Tuning a minibinder against a Myxococcota Rieske domain protein

The target is a Rieske domain-containing protein from Myxococcota, possibly just one domain of it, with this sequence: MGTRLVIATTEELPEAEPHLVVHDGVPYCVVKIGGEVKAYVAVCPHKDLAIVPLRLKRGRILCPHHGATFDPGTGKVVDDAGKDVPCGLCKVDVETDHDGLLCIEARKRHRKMLKKKERKRVEQAASKA

The starting minibinder has 63 residues: PSLSELREIIRAGVRNHMAKGFSKKELKLNEENIVRYILKRNGLSEDLFNDALDFFSKIVDAQ

This is the structural model for those sequences.
């Protein structure tokens, strides 16, 4: 099915500060908005390039390649920066238990959202941090 | 806490996560964040992280 990744507790996550998690070369954005945790595959659908580094600009997730922005609460495109951005960010399942332990589910299909070369680049950057 | 006390706290934490359905593979994959969670849950300093992680790894390997 998928791989369970432990992130933190919901309480520990700072409001409106995106957190990067990398698994198998796939970058994930985890962000708390209005007390609710949202997660996305951090890949911009314009050119399927990793959104790394993760930053909010004026409350929006900013793609560093072409400047597209996405709503961190919904993943939808806010400003496509004059490019043809075909869709929002891919949502990722978030699970929280009664202790507040926060997990996301990494799925094999997420690996297909960026090319192998890009996944290797992301993985190498994460391991060298 | 003494190192013996820390070890038993980590052992209890491993058992708690196994009761939540974490497999040995999942415990190893997530070991750092689980250890941080255990320390925070027990009001323990992050200075204990390396000792706690070493205990966690050895306890999980023995499962």
């Amino acid at each position: 099915m998928g791989t369970r990744l432990v992130i933190a507790t919901t309480e520990e996550l700072p409001e409106a500060e995106p957190h990067l998690v990398v698994h198998d070369g796939v970058p994930y954005c985890v962000v708390k908005i209005g007390g609710e945790v949202k997660a996305y595959v951090a890949v911009c659908p314009h050119k399927d390039l990793a959104i790394v580094p993760l930053r909010l600009k004026r409350g929006r997730i900013l793609c560093p390649h072409h400047g597209a922005t996405f709503d961190p609460g919904t993943g939808k495109v806010v400003d496509d920066a004059g490019k043809d951005v075909p869709c929002g960010l891919c949502k990722v399942d978030v699970e929280t238990d009664h202790d507040g332990l926060l997990c996301i589910e990494a799925r094999k299909r997420h690996r297909k959202m960026l090319k192998k070369k890009e996944r290797k680049r992301v993985e190498q950057a994460a391991s060298k941090a | 806490p003494s190192l013996s006390e820390l070890r038993e706290i980590i052992r209890a934490g491993v058992r708690n996560h196994m009761a939540k359905g974490f497999s040995k593979k999942e415990l190893k994959l997530n070991e750092e964040n689980i250890v941080r969670y255990i320390l925070k849950r027990n009001g323990l300093s992050e200075d204990l992280f390396n000792d706690a992680l070493d205990f966690f790894s050895k306890i999980v390997d023995a499962q």

The site centres on a target strand running from Thr3 to Ile7, which offers exposed backbone, a positive Arg4 and a hydrophobic Val6. Nearby on the target lie Leu101 and the acidic Glu12, Asp97 and Asp99. The binder lays its second helix against the strand, while its first helix and the connecting loop add further contacts.

Every structure and binding outcome here is computed, with nothing measured in a lab. Each design is built from, and compared with, the current lead, meaning the best design so far.

What happens with K20P/N30D? In the starting binder, Lys20 on the first helix forms salt bridges with target Asp97 and Asp99. Asn30 on the second helix hydrogen-bonds to the backbone of target Arg4 and Val6 and rests against Leu5 and Val6. Together the replacements are predicted to diminish binding sharply, and no reliable bound arrangement emerges. Proline removes a charge and may distort the helix, while aspartate lacks asparagine's hydrogen-bond donor. Either or both could be responsible.

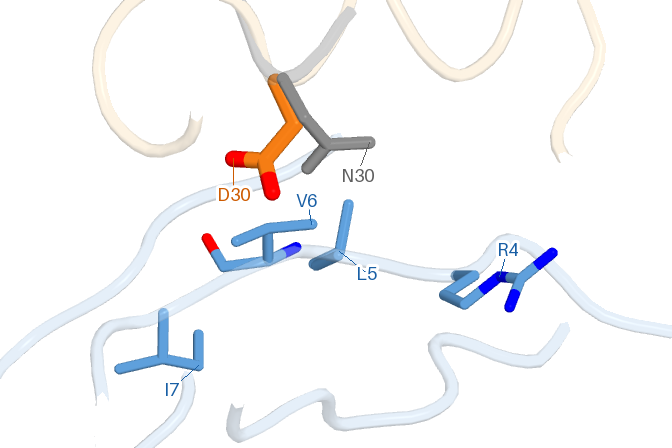
N30D overlaid on the earlier design's pose, with the old side chain in gray, the new one in orange and target Arg4, Leu5, Val6 and Ile7 in blue. In every panel, a dashed line is a polar contact in that particular model; a bond that most other predictions lack is treated as absent in the text.

How does N30E fare by itself? It exchanges the binder amide that bonds to the target strand for a longer, negative side chain. This design is also predicted to diminish binding greatly, and the binder cannot be placed with confidence. Asparagine can both donate to a backbone carbonyl and accept from a backbone NH. Glutamate can only accept, and its charge is probably costly to bury.

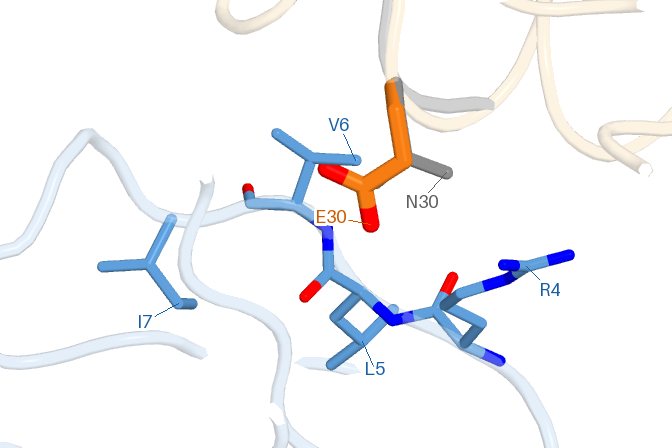
N30E on the earlier design's pose, beside target Arg4, Leu5, Val6 and Ile7.

What does F22Y do in the binder's loop? Phe22 lies against target Arg4, Val6 and Leu101, and the replacement adds a hydroxyl to its ring. It is predicted to boost binding, and this design becomes the current lead. Tyr22 stays against Arg4 and Val6 but no longer contacts Leu101. A ring with a polar tip may suit a partly exposed spot, though the contacts do not explain the gain.

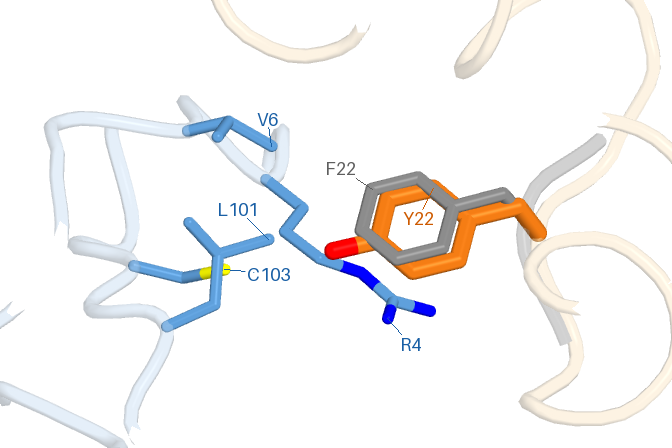
F22Y with target Arg4, Val6, Leu101 and Cys103.

And the opposite exchange, Y37F, on the second helix? In the current lead, Tyr37 touches target Thr9 and Leu101 and hydrogen-bonds to Asp99. Removing its hydroxyl is predicted to boost binding, so Phe37 joins Tyr22 in the lead. The ring keeps Thr9 and Leu101 and now rests against Asp99, while binder Lys20 gains contact with target His98. The ring's packing probably matters more than the hydrogen bond, which may not repay the cost of stripping water from its partners.

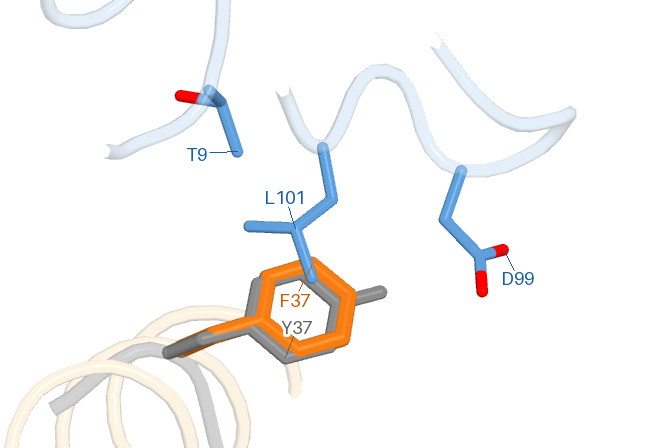
Y37F with target Thr9, Asp99 and Leu101.

What comes of E26N/K40V, which makes two second-helix residues neutral? Binder Glu26 lies along target Arg4 and forms a salt bridge with it, and binder Lys40 does the same with target Glu12. The pair is predicted to diminish binding severely. Asn26 and Val40 hardly reach those partners. Losing charge pairs at opposite ends of the helix is a plausible cause, but this design cannot divide the blame.

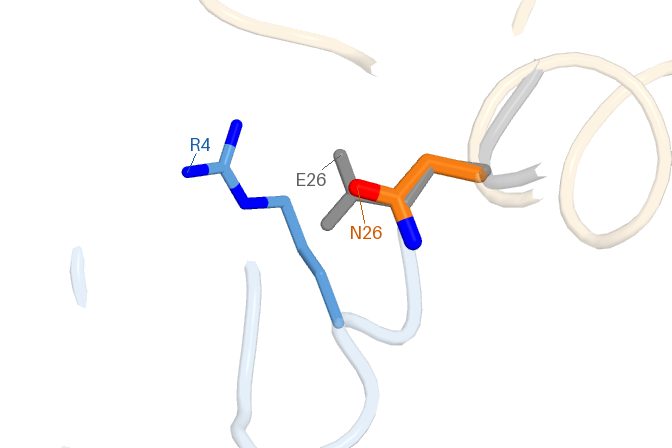
E26N beside target Arg4.

How does a positive charge behave at position 30, with N30R? The binder's Asn30 still holds the backbone of target Arg4 and Val6 in the current lead. Arginine here is predicted to diminish binding steeply, leaving no trustworthy pose to inspect. Since glutamate also does badly, the sign of the charge is unlikely to be the issue. The position seems to need a compact, neutral amide that matches the strand's backbone.

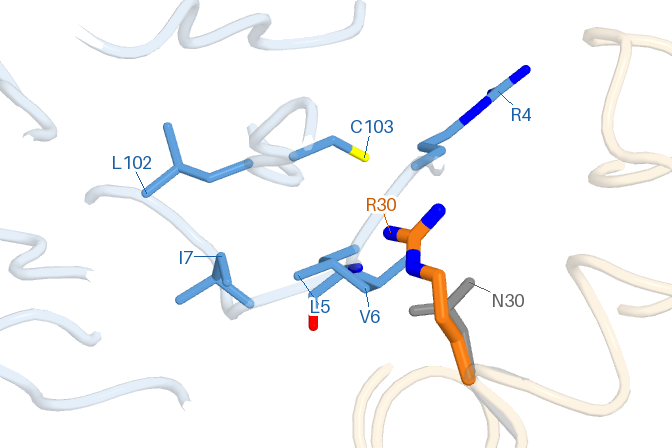
N30R superimposed on the earlier design's pose, with target Arg4 through Ile7, Leu102 and Cys103.

What about N33M, one helical turn along? Binder Asn33 touches target Val6 and hydrogen-bonds to its backbone. Predicted binding is essentially unchanged, and the lead keeps Asn33. Methionine gives up the hydrogen bond but remains against Val6. Either that bond contributes little, or hydrophobic contact makes up for it. Two asparagines bonding to the same strand need not be equally important.

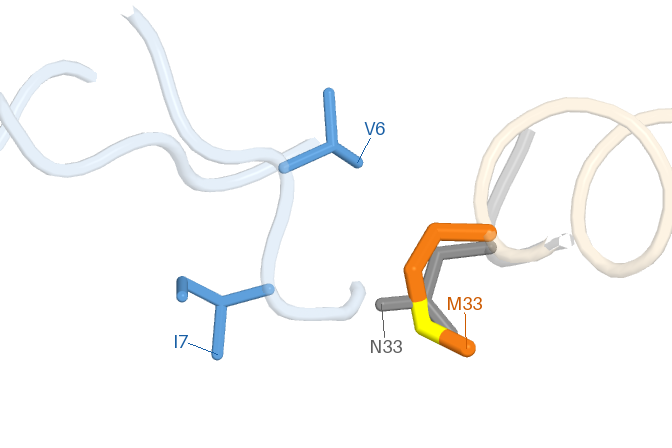
N33M with target Val6 and Ile7.

What does E26N do when binder Lys40 is left in place? This time only the glutamate paired with target Arg4 changes. That is enough for the design to be predicted to diminish binding greatly. Asn26 hydrogen-bonds to the backbone of Arg4, the salt bridge is gone, and the binder shifts on the target. The new bond seems a poor substitute for the charge pair. E26N could therefore account for the earlier E26N/K40V result, although the effect of K40V alone remains unknown.

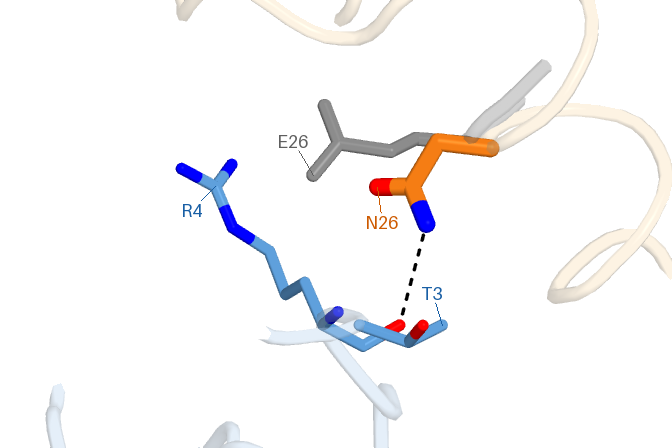
E26N with target Thr3 and Arg4.

How does the binder's loop respond to Y22R? The ring of Tyr22 covers target Arg4 and Val6. The replacement is predicted to diminish binding drastically, and no dependable complex is modelled. A likely reason is that it removes a flat packing surface while bringing a positive charge close to the target's own arginine.

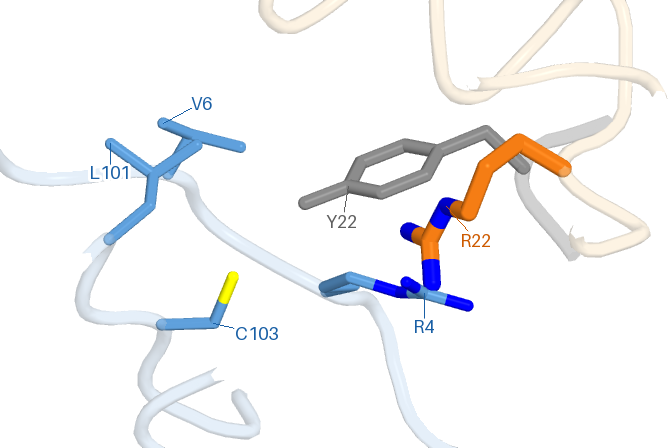
Y22R placed on the earlier design's pose, with target Arg4, Val6, Leu101 and Cys103.

What follows from H17F on the first helix? Binder His17 only grazes target Leu101. Phenylalanine is predicted to boost binding and is carried forward with Tyr22 and Phe37. The new ring settles against Leu101. Elsewhere, binder Asn33 gains a hydrogen bond to the backbone of target Ile7, and binder Lys20 loses its contact with target His98. A nonpolar side chain is probably a better neighbour for leucine than the polar histidine.

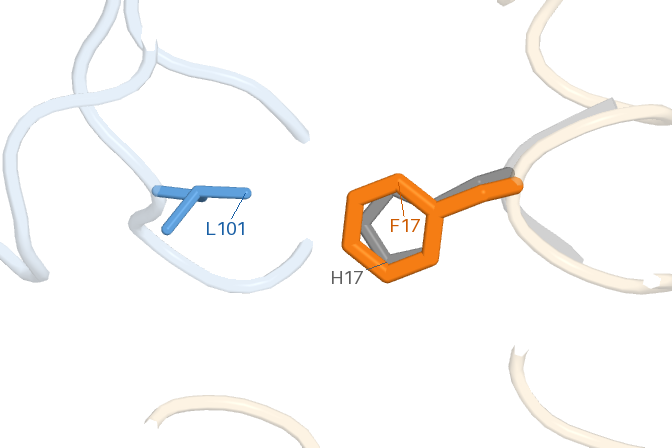
H17F beside target Leu101.

Does K40R make a difference? Binder Lys40 rests against target Glu12 and forms a salt bridge with it. The replacement is predicted to leave binding about where it is, so the current lead stays. Arg40 makes the same kinds of contact with Glu12, which suggests that either long, positive side chain can serve.

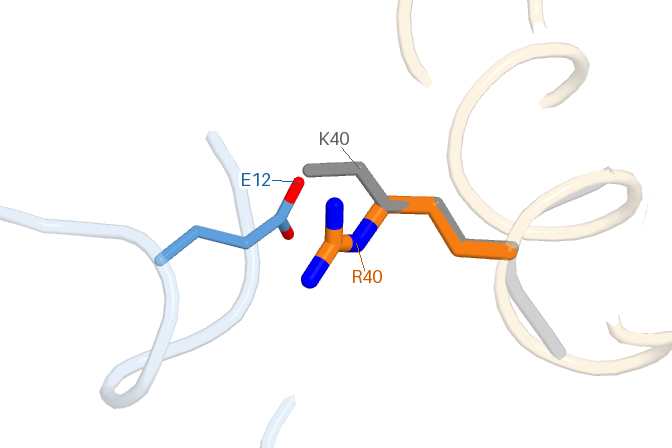
K40R beside target Glu12.

What if Y22E puts a negative charge in the loop? Binder Tyr22 contacts both the positive Arg4 and the nonpolar Val6 of the target. This design is predicted to diminish binding heavily. Glu22 does lie against Arg4 and form a salt bridge, but it loses Val6, and binder Glu26 loses both its packing and its salt bridge with Arg4. The new acid appears to compete for a partner that is already taken, at the price of the ring.

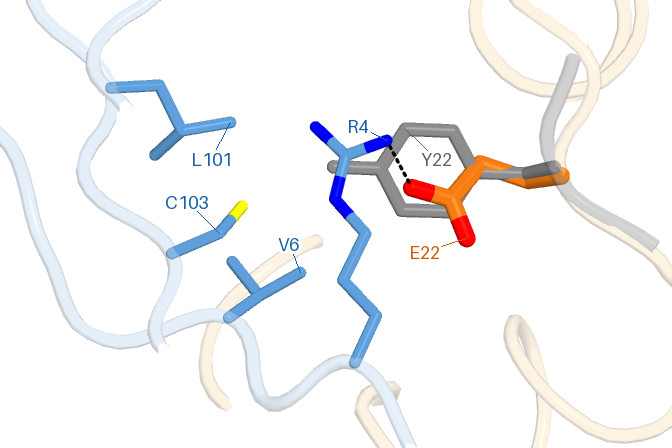
Y22E with target Arg4, Val6, Leu101 and Cys103.

How does the shorter acid of Y22D compare? It replaces the same binder ring over target Arg4 and Val6. Aspartate too is predicted to diminish binding by a wide margin. Asp22 pairs with Arg4 but supplies none of the ring's packing, and the salt bridges from binder Glu26 to target Arg4 and from binder Lys20 to target Asp99 disappear. With arginine and both acids faring poorly, an uncharged aromatic ring looks like what this position needs.

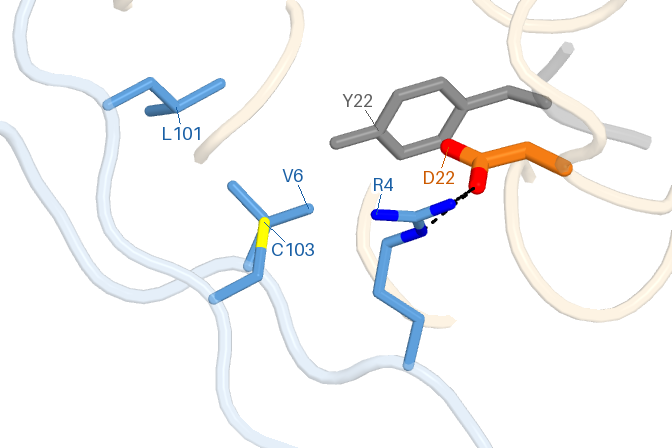
Y22D with target Arg4, Val6, Leu101 and Cys103.

What is the effect of F37L, one hydrophobic residue for another? Binder Phe37 spans target Thr9, Asp99 and Leu101. Leucine is predicted to diminish binding sharply. It reaches only Leu101, while binder Glu26 stops packing against target Arg4 and binder Asn33 loses its bond to target Ile7. Hydrophobicity alone seems insufficient: the broad ring shared by phenylalanine and tyrosine probably fills this space and helps seat the whole helix.

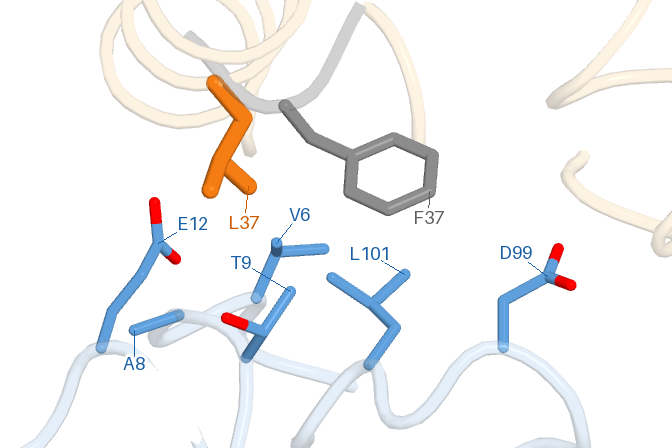
F37L with target Val6, Ala8, Thr9, Glu12, Asp99 and Leu101.

Where does F17M/K40R take the binder? Its Phe17 sits against target Leu101, and its Lys40 pairs with target Glu12. The combination is predicted to boost binding, and both replacements enter the current lead. Met17 and Arg40 keep those same partners. Along the first helix, binder Asn16 gains a hydrogen bond to target Asp99, and binder Lys20 now lies against target Asp97 and His98. Because K40R alone changes little, the gain likely depends on Met17, by itself or together with Arg40. Flexible methionine may let the helix settle closer to these target residues.

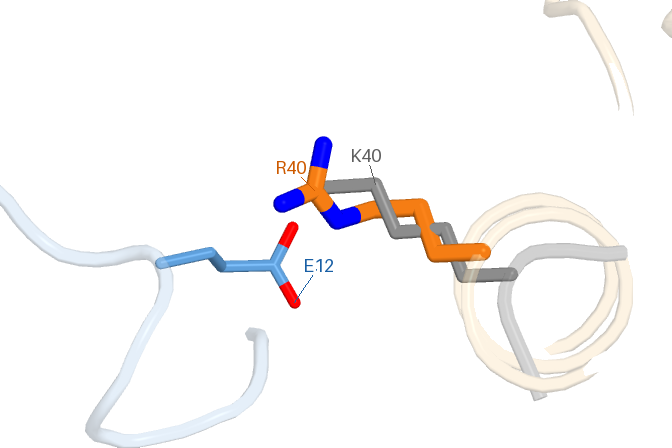
K40R, from F17M/K40R, beside target Glu12.

What happens when E26R reverses a charge? Binder Glu26 is still packed against target Arg4 and paired with its charge. The reversal is predicted to diminish binding severely, and the binder has no convincing placement. Repulsion between the arginines probably replaces the attraction. Alongside E26N, this points to a need for negative charge at position 26.

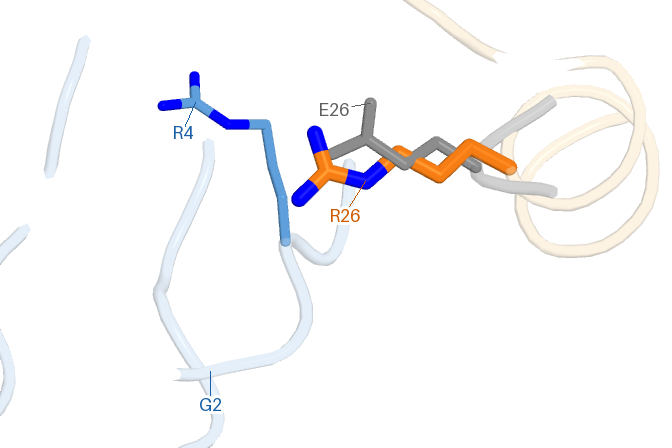
E26R laid over the earlier design's pose, with target Gly2 and Arg4.

The best design overall carries H17M/F22Y/Y37F/K40R. It has a confidently modelled interface and is predicted to bind far better than the starting binder. Its sequence is: PSLSELREIIRAGVRNMMAKGYSKKELKLNEENIVRFILRRNGLSEDLFNDALDFFSKIVDAQ

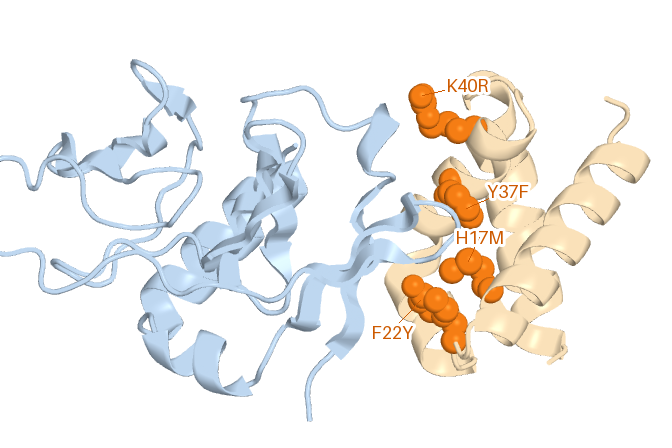
The whole final complex, with the target in pale blue, the binder in pale orange and side chains that differ from the start as orange spheres.

Against this target, the predictions favor a helix laid along the exposed strand, with binder Asn30 bonding to the backbone of target Arg4 and Val6. Around that anchor they favor aromatic rings at binder positions 22 and 37, preferably tyrosine over target Arg4 and Val6 and phenylalanine over target Thr9, Asp99 and Leu101. Binder position 17 does better with a nonpolar side chain against target Leu101, and best as methionine accompanied by Arg40. Position 33 accepts either asparagine or methionine.

The favored charges complement the target's: binder Glu26 faces Arg4, and lysine or arginine at binder position 40 faces Glu12. The best design also retains Lys20 and Arg41 beside the target's aspartates, and Leu29 and Ile34 against target His23 and Val6, though none of these is tested alone. The predictions argue against putting a charge at position 22 or 30, neutralizing or reversing Glu26, and shrinking the ring at position 37 to leucine.